The target is a bacterial DUF885 domain-containing protein.

Target sequence: MSHKIGQLTILRLREKARAELGPKFDIRAFHDEVLGAGALPMDVFEQRINSWIDRVKRGANTASG

Starting nanobody, numbered sequentially along the chain: EVQLVESGGGLVQPGGSLTLSCAASGFTVSIAILAWYRQAPGKKRELVAGVFPDDETDYMDSVKGRFTISRDNAKNSVYLQMNSLRAEDTAVYYCAALDLGYTIRTYWGQGTLVTVSS

Nothing here was measured at the bench: structures and binding outcomes alike are computed.

The first step, T103V in the binder's CDR3, leaves predicted binding about the same. Threonine and valine are similar in shape and both rest against target Ala39, so the hydroxyl seems to add little. The starting design remains the incumbent, the design each step builds on until a variant outranks it.

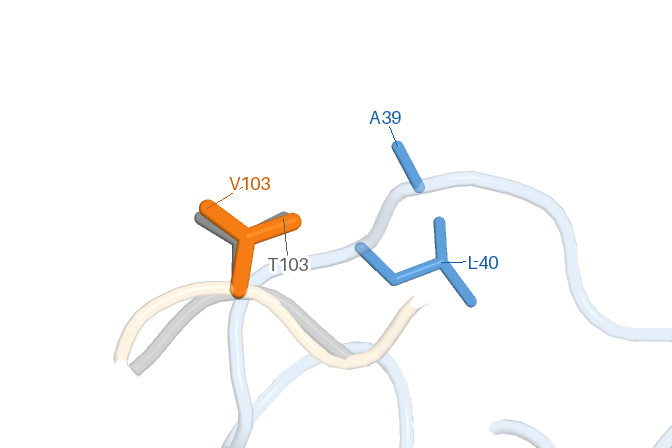
T103V beside target Ala39 and Leu40, with the old side chain gray, the new one orange and target residues blue. Only one of the repeated predictions is pictured each time, with dashes for its possible hydrogen bonds; the discussion ignores those that don't recur across predictions.

F52P, in CDR2, brings a large predicted loss. The phenylalanine lies against target Ile10, Arg14, Ile27, Phe30 and His31, whereas the proline variant cannot be placed reliably. Proline removes the aromatic ring and constrains the backbone, and either could be responsible.

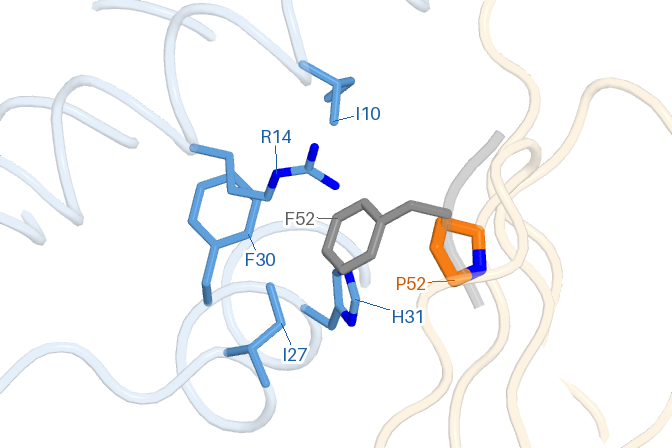
F52P among target Ile10, Arg14, Ile27, Phe30 and His31.

The pair G50E/G101E ranks far lower. Binder Gly50 in CDR2 only grazes target His31, as Gly101 in CDR3 does target His3 and Met42. With both glutamates, the model finds no convincing complex. There may be too little room for long, charged side chains, though neither change can be blamed separately.

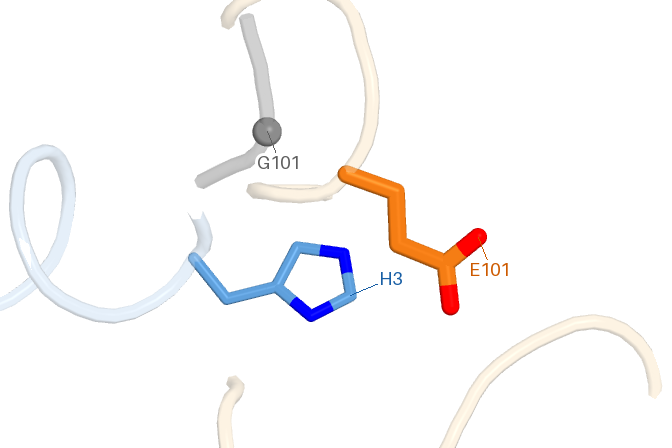
G101E near target His3.

With L98A in CDR3, computed binding goes up, and this variant becomes the incumbent. Leucine presses against target Val34 and Phe45, while alanine just brushes Val34 and Leu35. In exchange, binder Tyr102 gains a backbone hydrogen bond with target Met42, and binder Ile33 and Thr103 reach target Val34 and Leu40, respectively. A smaller side chain may let the loop settle more closely, although binder Ile104 loses touch with target Met42.

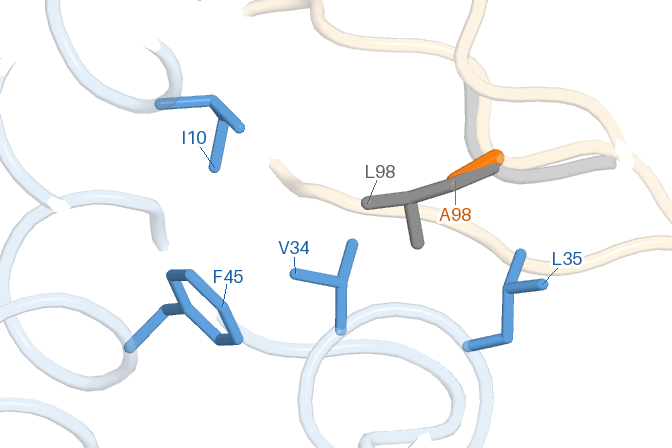
L98A with target Ile10, Val34, Leu35 and Phe45.

F52D is strongly disfavored by the calculation. Aspartate forms a salt bridge with target Arg14 and a hydrogen bond to His31, but gives up the ring's contacts with target Ile27 and Phe30. Binder Leu34 also loses its backbone hydrogen bond to target His31. Together with the proline result, this suggests that the site needs broad nonpolar coverage, which these polar bonds cannot replace.

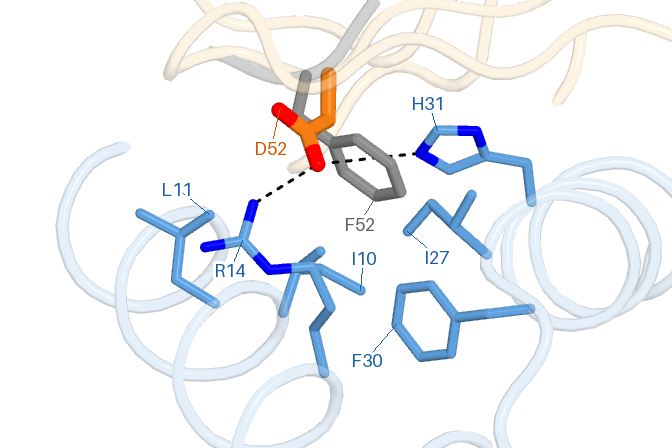
F52D among target Arg14, Ile27, Phe30 and His31.

D58G, in CDR2, ranks lower. The aspartate sits against target Ile27, Arg28 and His31 and hydrogen-bonds to that histidine, whereas glycine scarcely reaches the first two. A new backbone hydrogen bond from binder Val51 to target His31 apparently does not make up the difference.

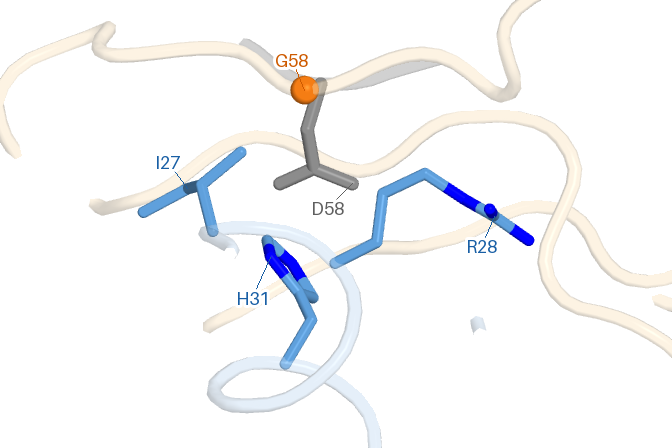
D58G beside target Ile27, Arg28 and His31.

At the same position, D58V makes the nanobody much less likely to bind, by the model. No dependable bound arrangement emerges, so there are no new contacts to read. Valine's side chain cannot hydrogen-bond, and its branched shape may also fit poorly.

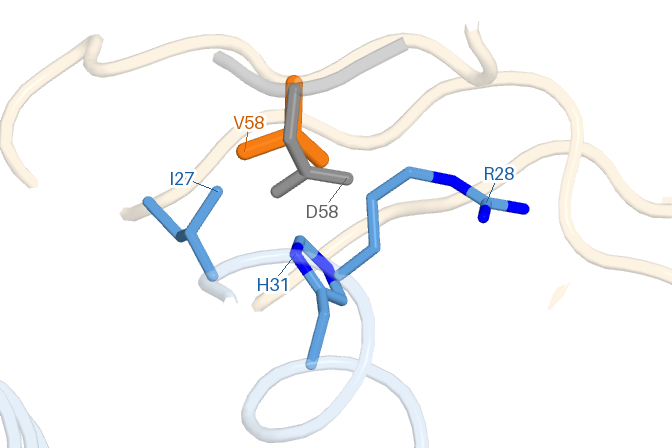
D58V laid onto the earlier design's pose, with target Ile27, Arg28 and His31.

For D58M, computed binding goes down sharply. Methionine keeps the aspartate's neighbors but not its hydrogen bond, and the backbone hydrogen bond between binder Leu47 and target Arg28 disappears. Across these replacements, the likely lesson is that the polar link to target His31 matters, and that nonpolar bulk here costs more than an empty space. Binder Asp58 stays.

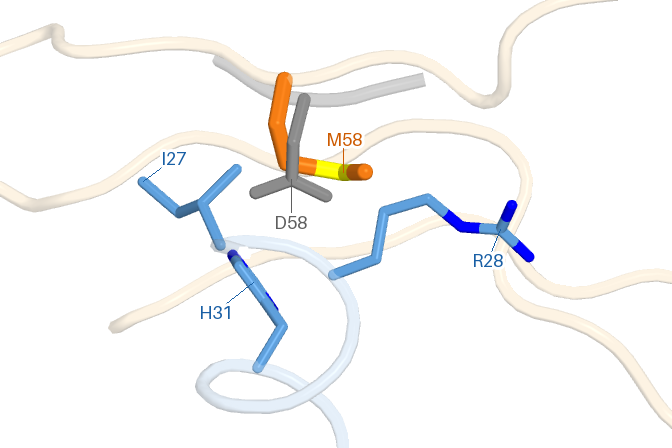
D58M against target Ile27, Arg28 and His31.

T103V, now on the incumbent carrying L98A, again ranks about the same and is not kept. Threonine touches target Leu40 and Pro41, and valine touches Ala39 and Leu40, seemingly an even trade along the same target strand.

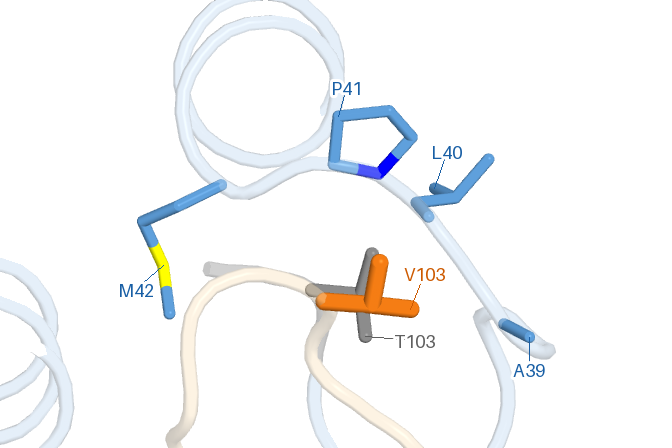
T103V along target Ala39, Leu40, Pro41 and Met42.

I33V, in CDR1, gives a predicted gain and joins L98A in the incumbent. Valine, shorter by one carbon, holds on to target His31 and Val34 while letting go of Ile10. Relief of crowding is possible, but the contacts alone do not explain the gain.

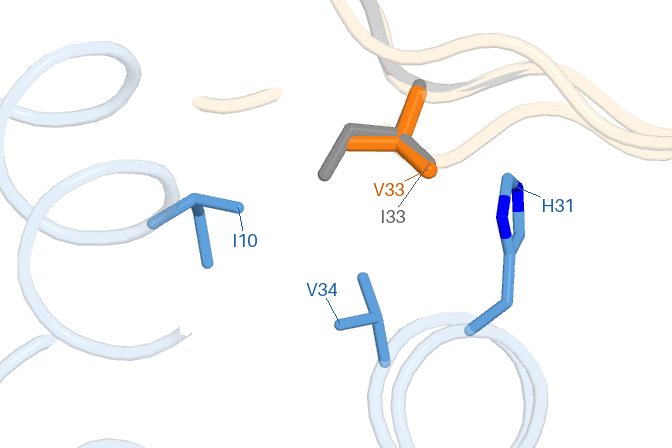
I33V with target Ile10, His31 and Val34.

The calculation disfavors D54L, in CDR2. Aspartate lies against target Leu11 and forms a salt bridge with Arg14, while leucine makes no lasting contact with the target. Losing the charge pair is the probable cost, and a nearby hydrophobic residue does not guarantee leucine a partner.

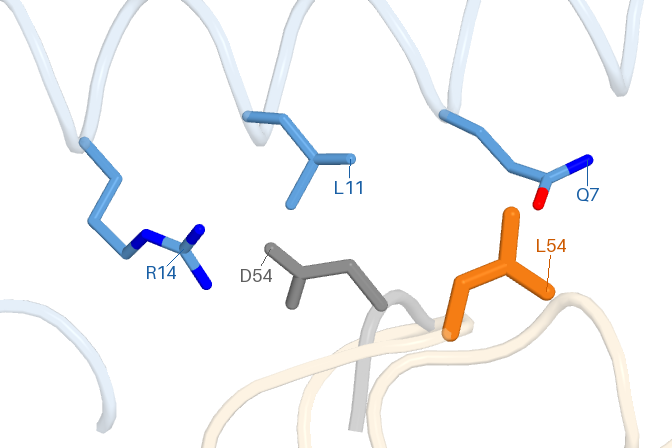
D54L near target Gln7, Leu11 and Arg14.

I104L, in CDR3, produces a large predicted loss. Isoleucine nestles against target Val34, Leu40 and Phe45 while its backbone hydrogen-bonds to that of Leu40. The leucine variant has no trustworthy placement. Since the two side chains are equal in size and similarly hydrophobic, the position of the branch seems to matter, whether for fit or for holding the backbone extended.

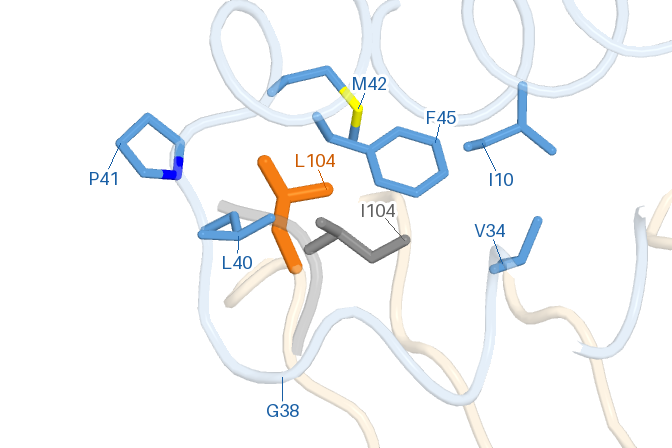
I104L laid onto the earlier design's pose, with target Val34, Leu40, Met42 and Phe45.

Computed binding holds steady with Y102D, so the incumbent is unchanged. The tyrosine's contact with target Ser2 goes, the backbone hydrogen bond with target Met42 survives, and binder Thr103 picks up target Ala39. This CDR3 position appears to work mainly through its backbone.

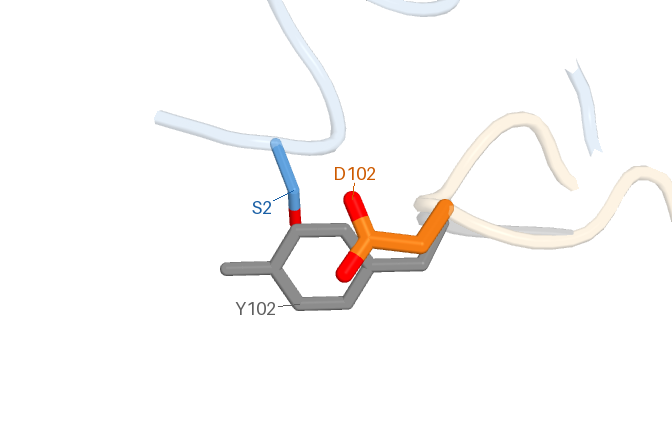
Y102D beside target Ser2.

T57P/Y102E ranks about level with the incumbent and is set aside. In CDR2, proline loses the threonine's faint contact with target Ile27. Glutamate preserves both the tyrosine's contact with target Ser2 and its backbone bond with Met42. Binder Thr106 moves its hydrogen bond from the backbone of target Leu35 to that of Gly38. Neither change seems to disturb anything essential.

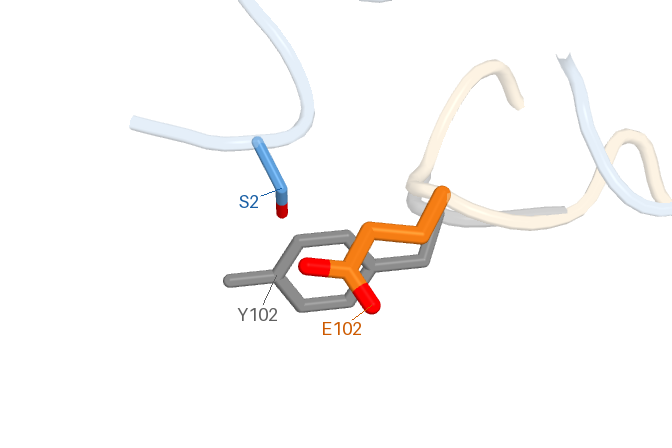
Y102E beside target Ser2.

I104P ranks far lower. The model retains the backbone hydrogen bond with target Leu40, but the side chain now meets Met42 and Phe45, leaving Val34 and Leu40. Binder Asp99 also loses its hydrogen bond to target His3. As with leucine, the inference is that isoleucine's particular shape helps seat CDR3.

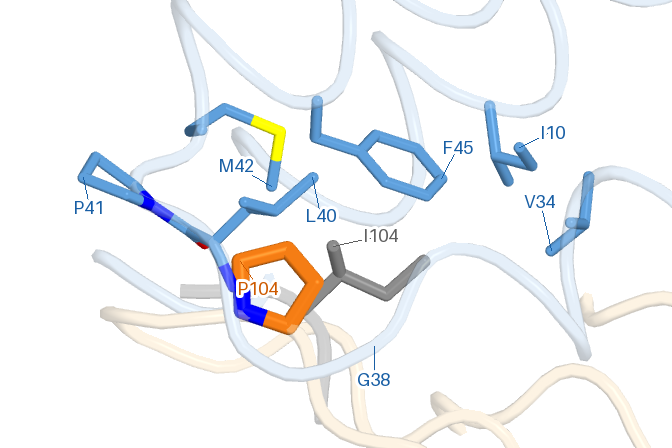
I104P among target Val34, Leu40, Met42 and Phe45.

G101R/R105F, both in CDR3, sends computed binding steeply down. Arginine leans on target His3, which glycine only skimmed, and phenylalanine nearly loses the contact that binder Arg105 had with target Ala39. Binder Leu100 and Ile104 come away from target Met42 and Leu40, respectively. The loop may be displaced, but the pair does not reveal which change is responsible.

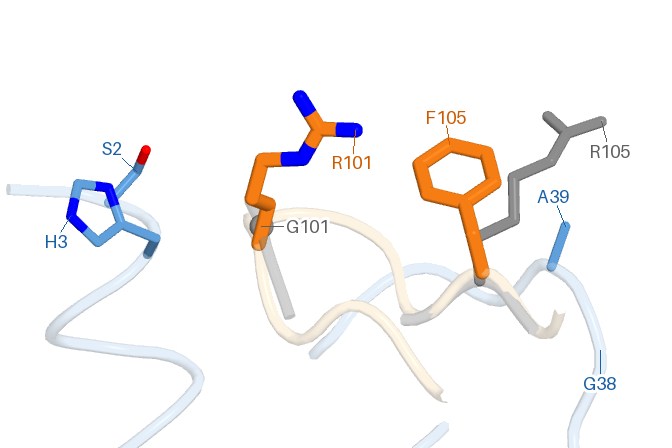
G101R/R105F with target Ser2, His3, Gly38 and Ala39.

I31D/Y102V is favored by the calculation and becomes the incumbent. In CDR1, isoleucine's packing against target His3 and Gln7 gives way to a hydrogen bond from aspartate to Gln7, plausibly a better match for that polar patch. Valine drops the contact with target Ser2 but keeps the backbone bond with Met42. Binder Thr106 again switches to target Gly38, a shift that came without a gain in T57P/Y102E. Neither change is tested alone, so the credit belongs to the pair.

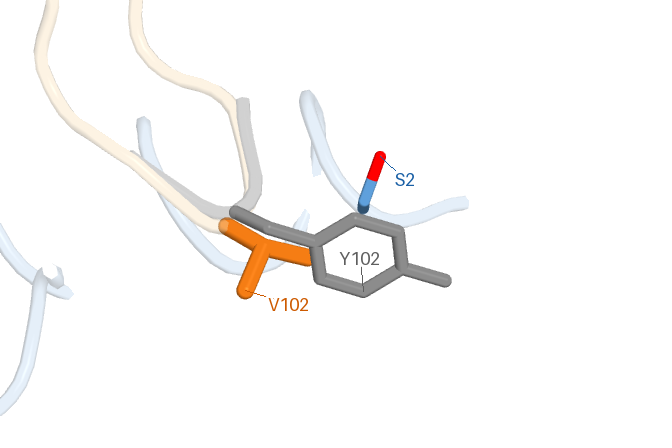
Y102V beside target Ser2.

The best design overall carries I31D/I33V/L98A/Y102V and ranks far higher than the start in predicted binding.

Its sequence: EVQLVESGGGLVQPGGSLTLSCAASGFTVSDAVLAWYRQAPGKKRELVAGVFPDDETDYMDSVKGRFTISRDNAKNSVYLQMNSLRAEDTAVYYCAAADLGVTIRTYWGQGTLVTVSS

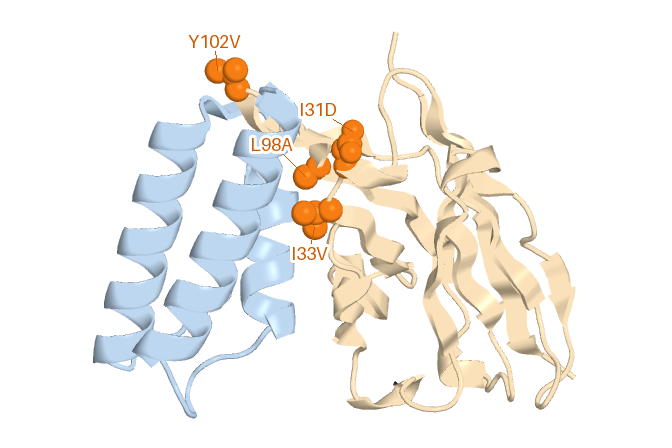
The whole final complex, with the target pale blue, the binder pale orange and the side chains that differ from the start as orange spheres.

Against this target, the predictions favor a binder that covers the helices and pairs its CDR3 backbone with the stretch from target Gly38 to Met42. The clearest anchors on the binder are an aromatic Phe52 over the patch around target Ile27 and Phe30, and a beta-branched Ile104 against target Leu40 and Phe45. Short acidic side chains supply the polar links, from binder Asp58 to target His31 and from binder Asp54 to target Arg14.

Smaller nonpolar residues are favored at binder positions 33 and 98, as is aspartate at 31 together with valine at 102. Position 102 tolerates varied side chains, all of which keep its backbone bond, and 103 accepts threonine or valine. The predictions argue against removing the ring at 52, stripping the acid from 54 or 58, or reshaping 104 even to leucine. They also suggest caution with long, charged replacements for binder Gly50 and Gly101 and with phenylalanine at 105, though that evidence comes only from paired changes.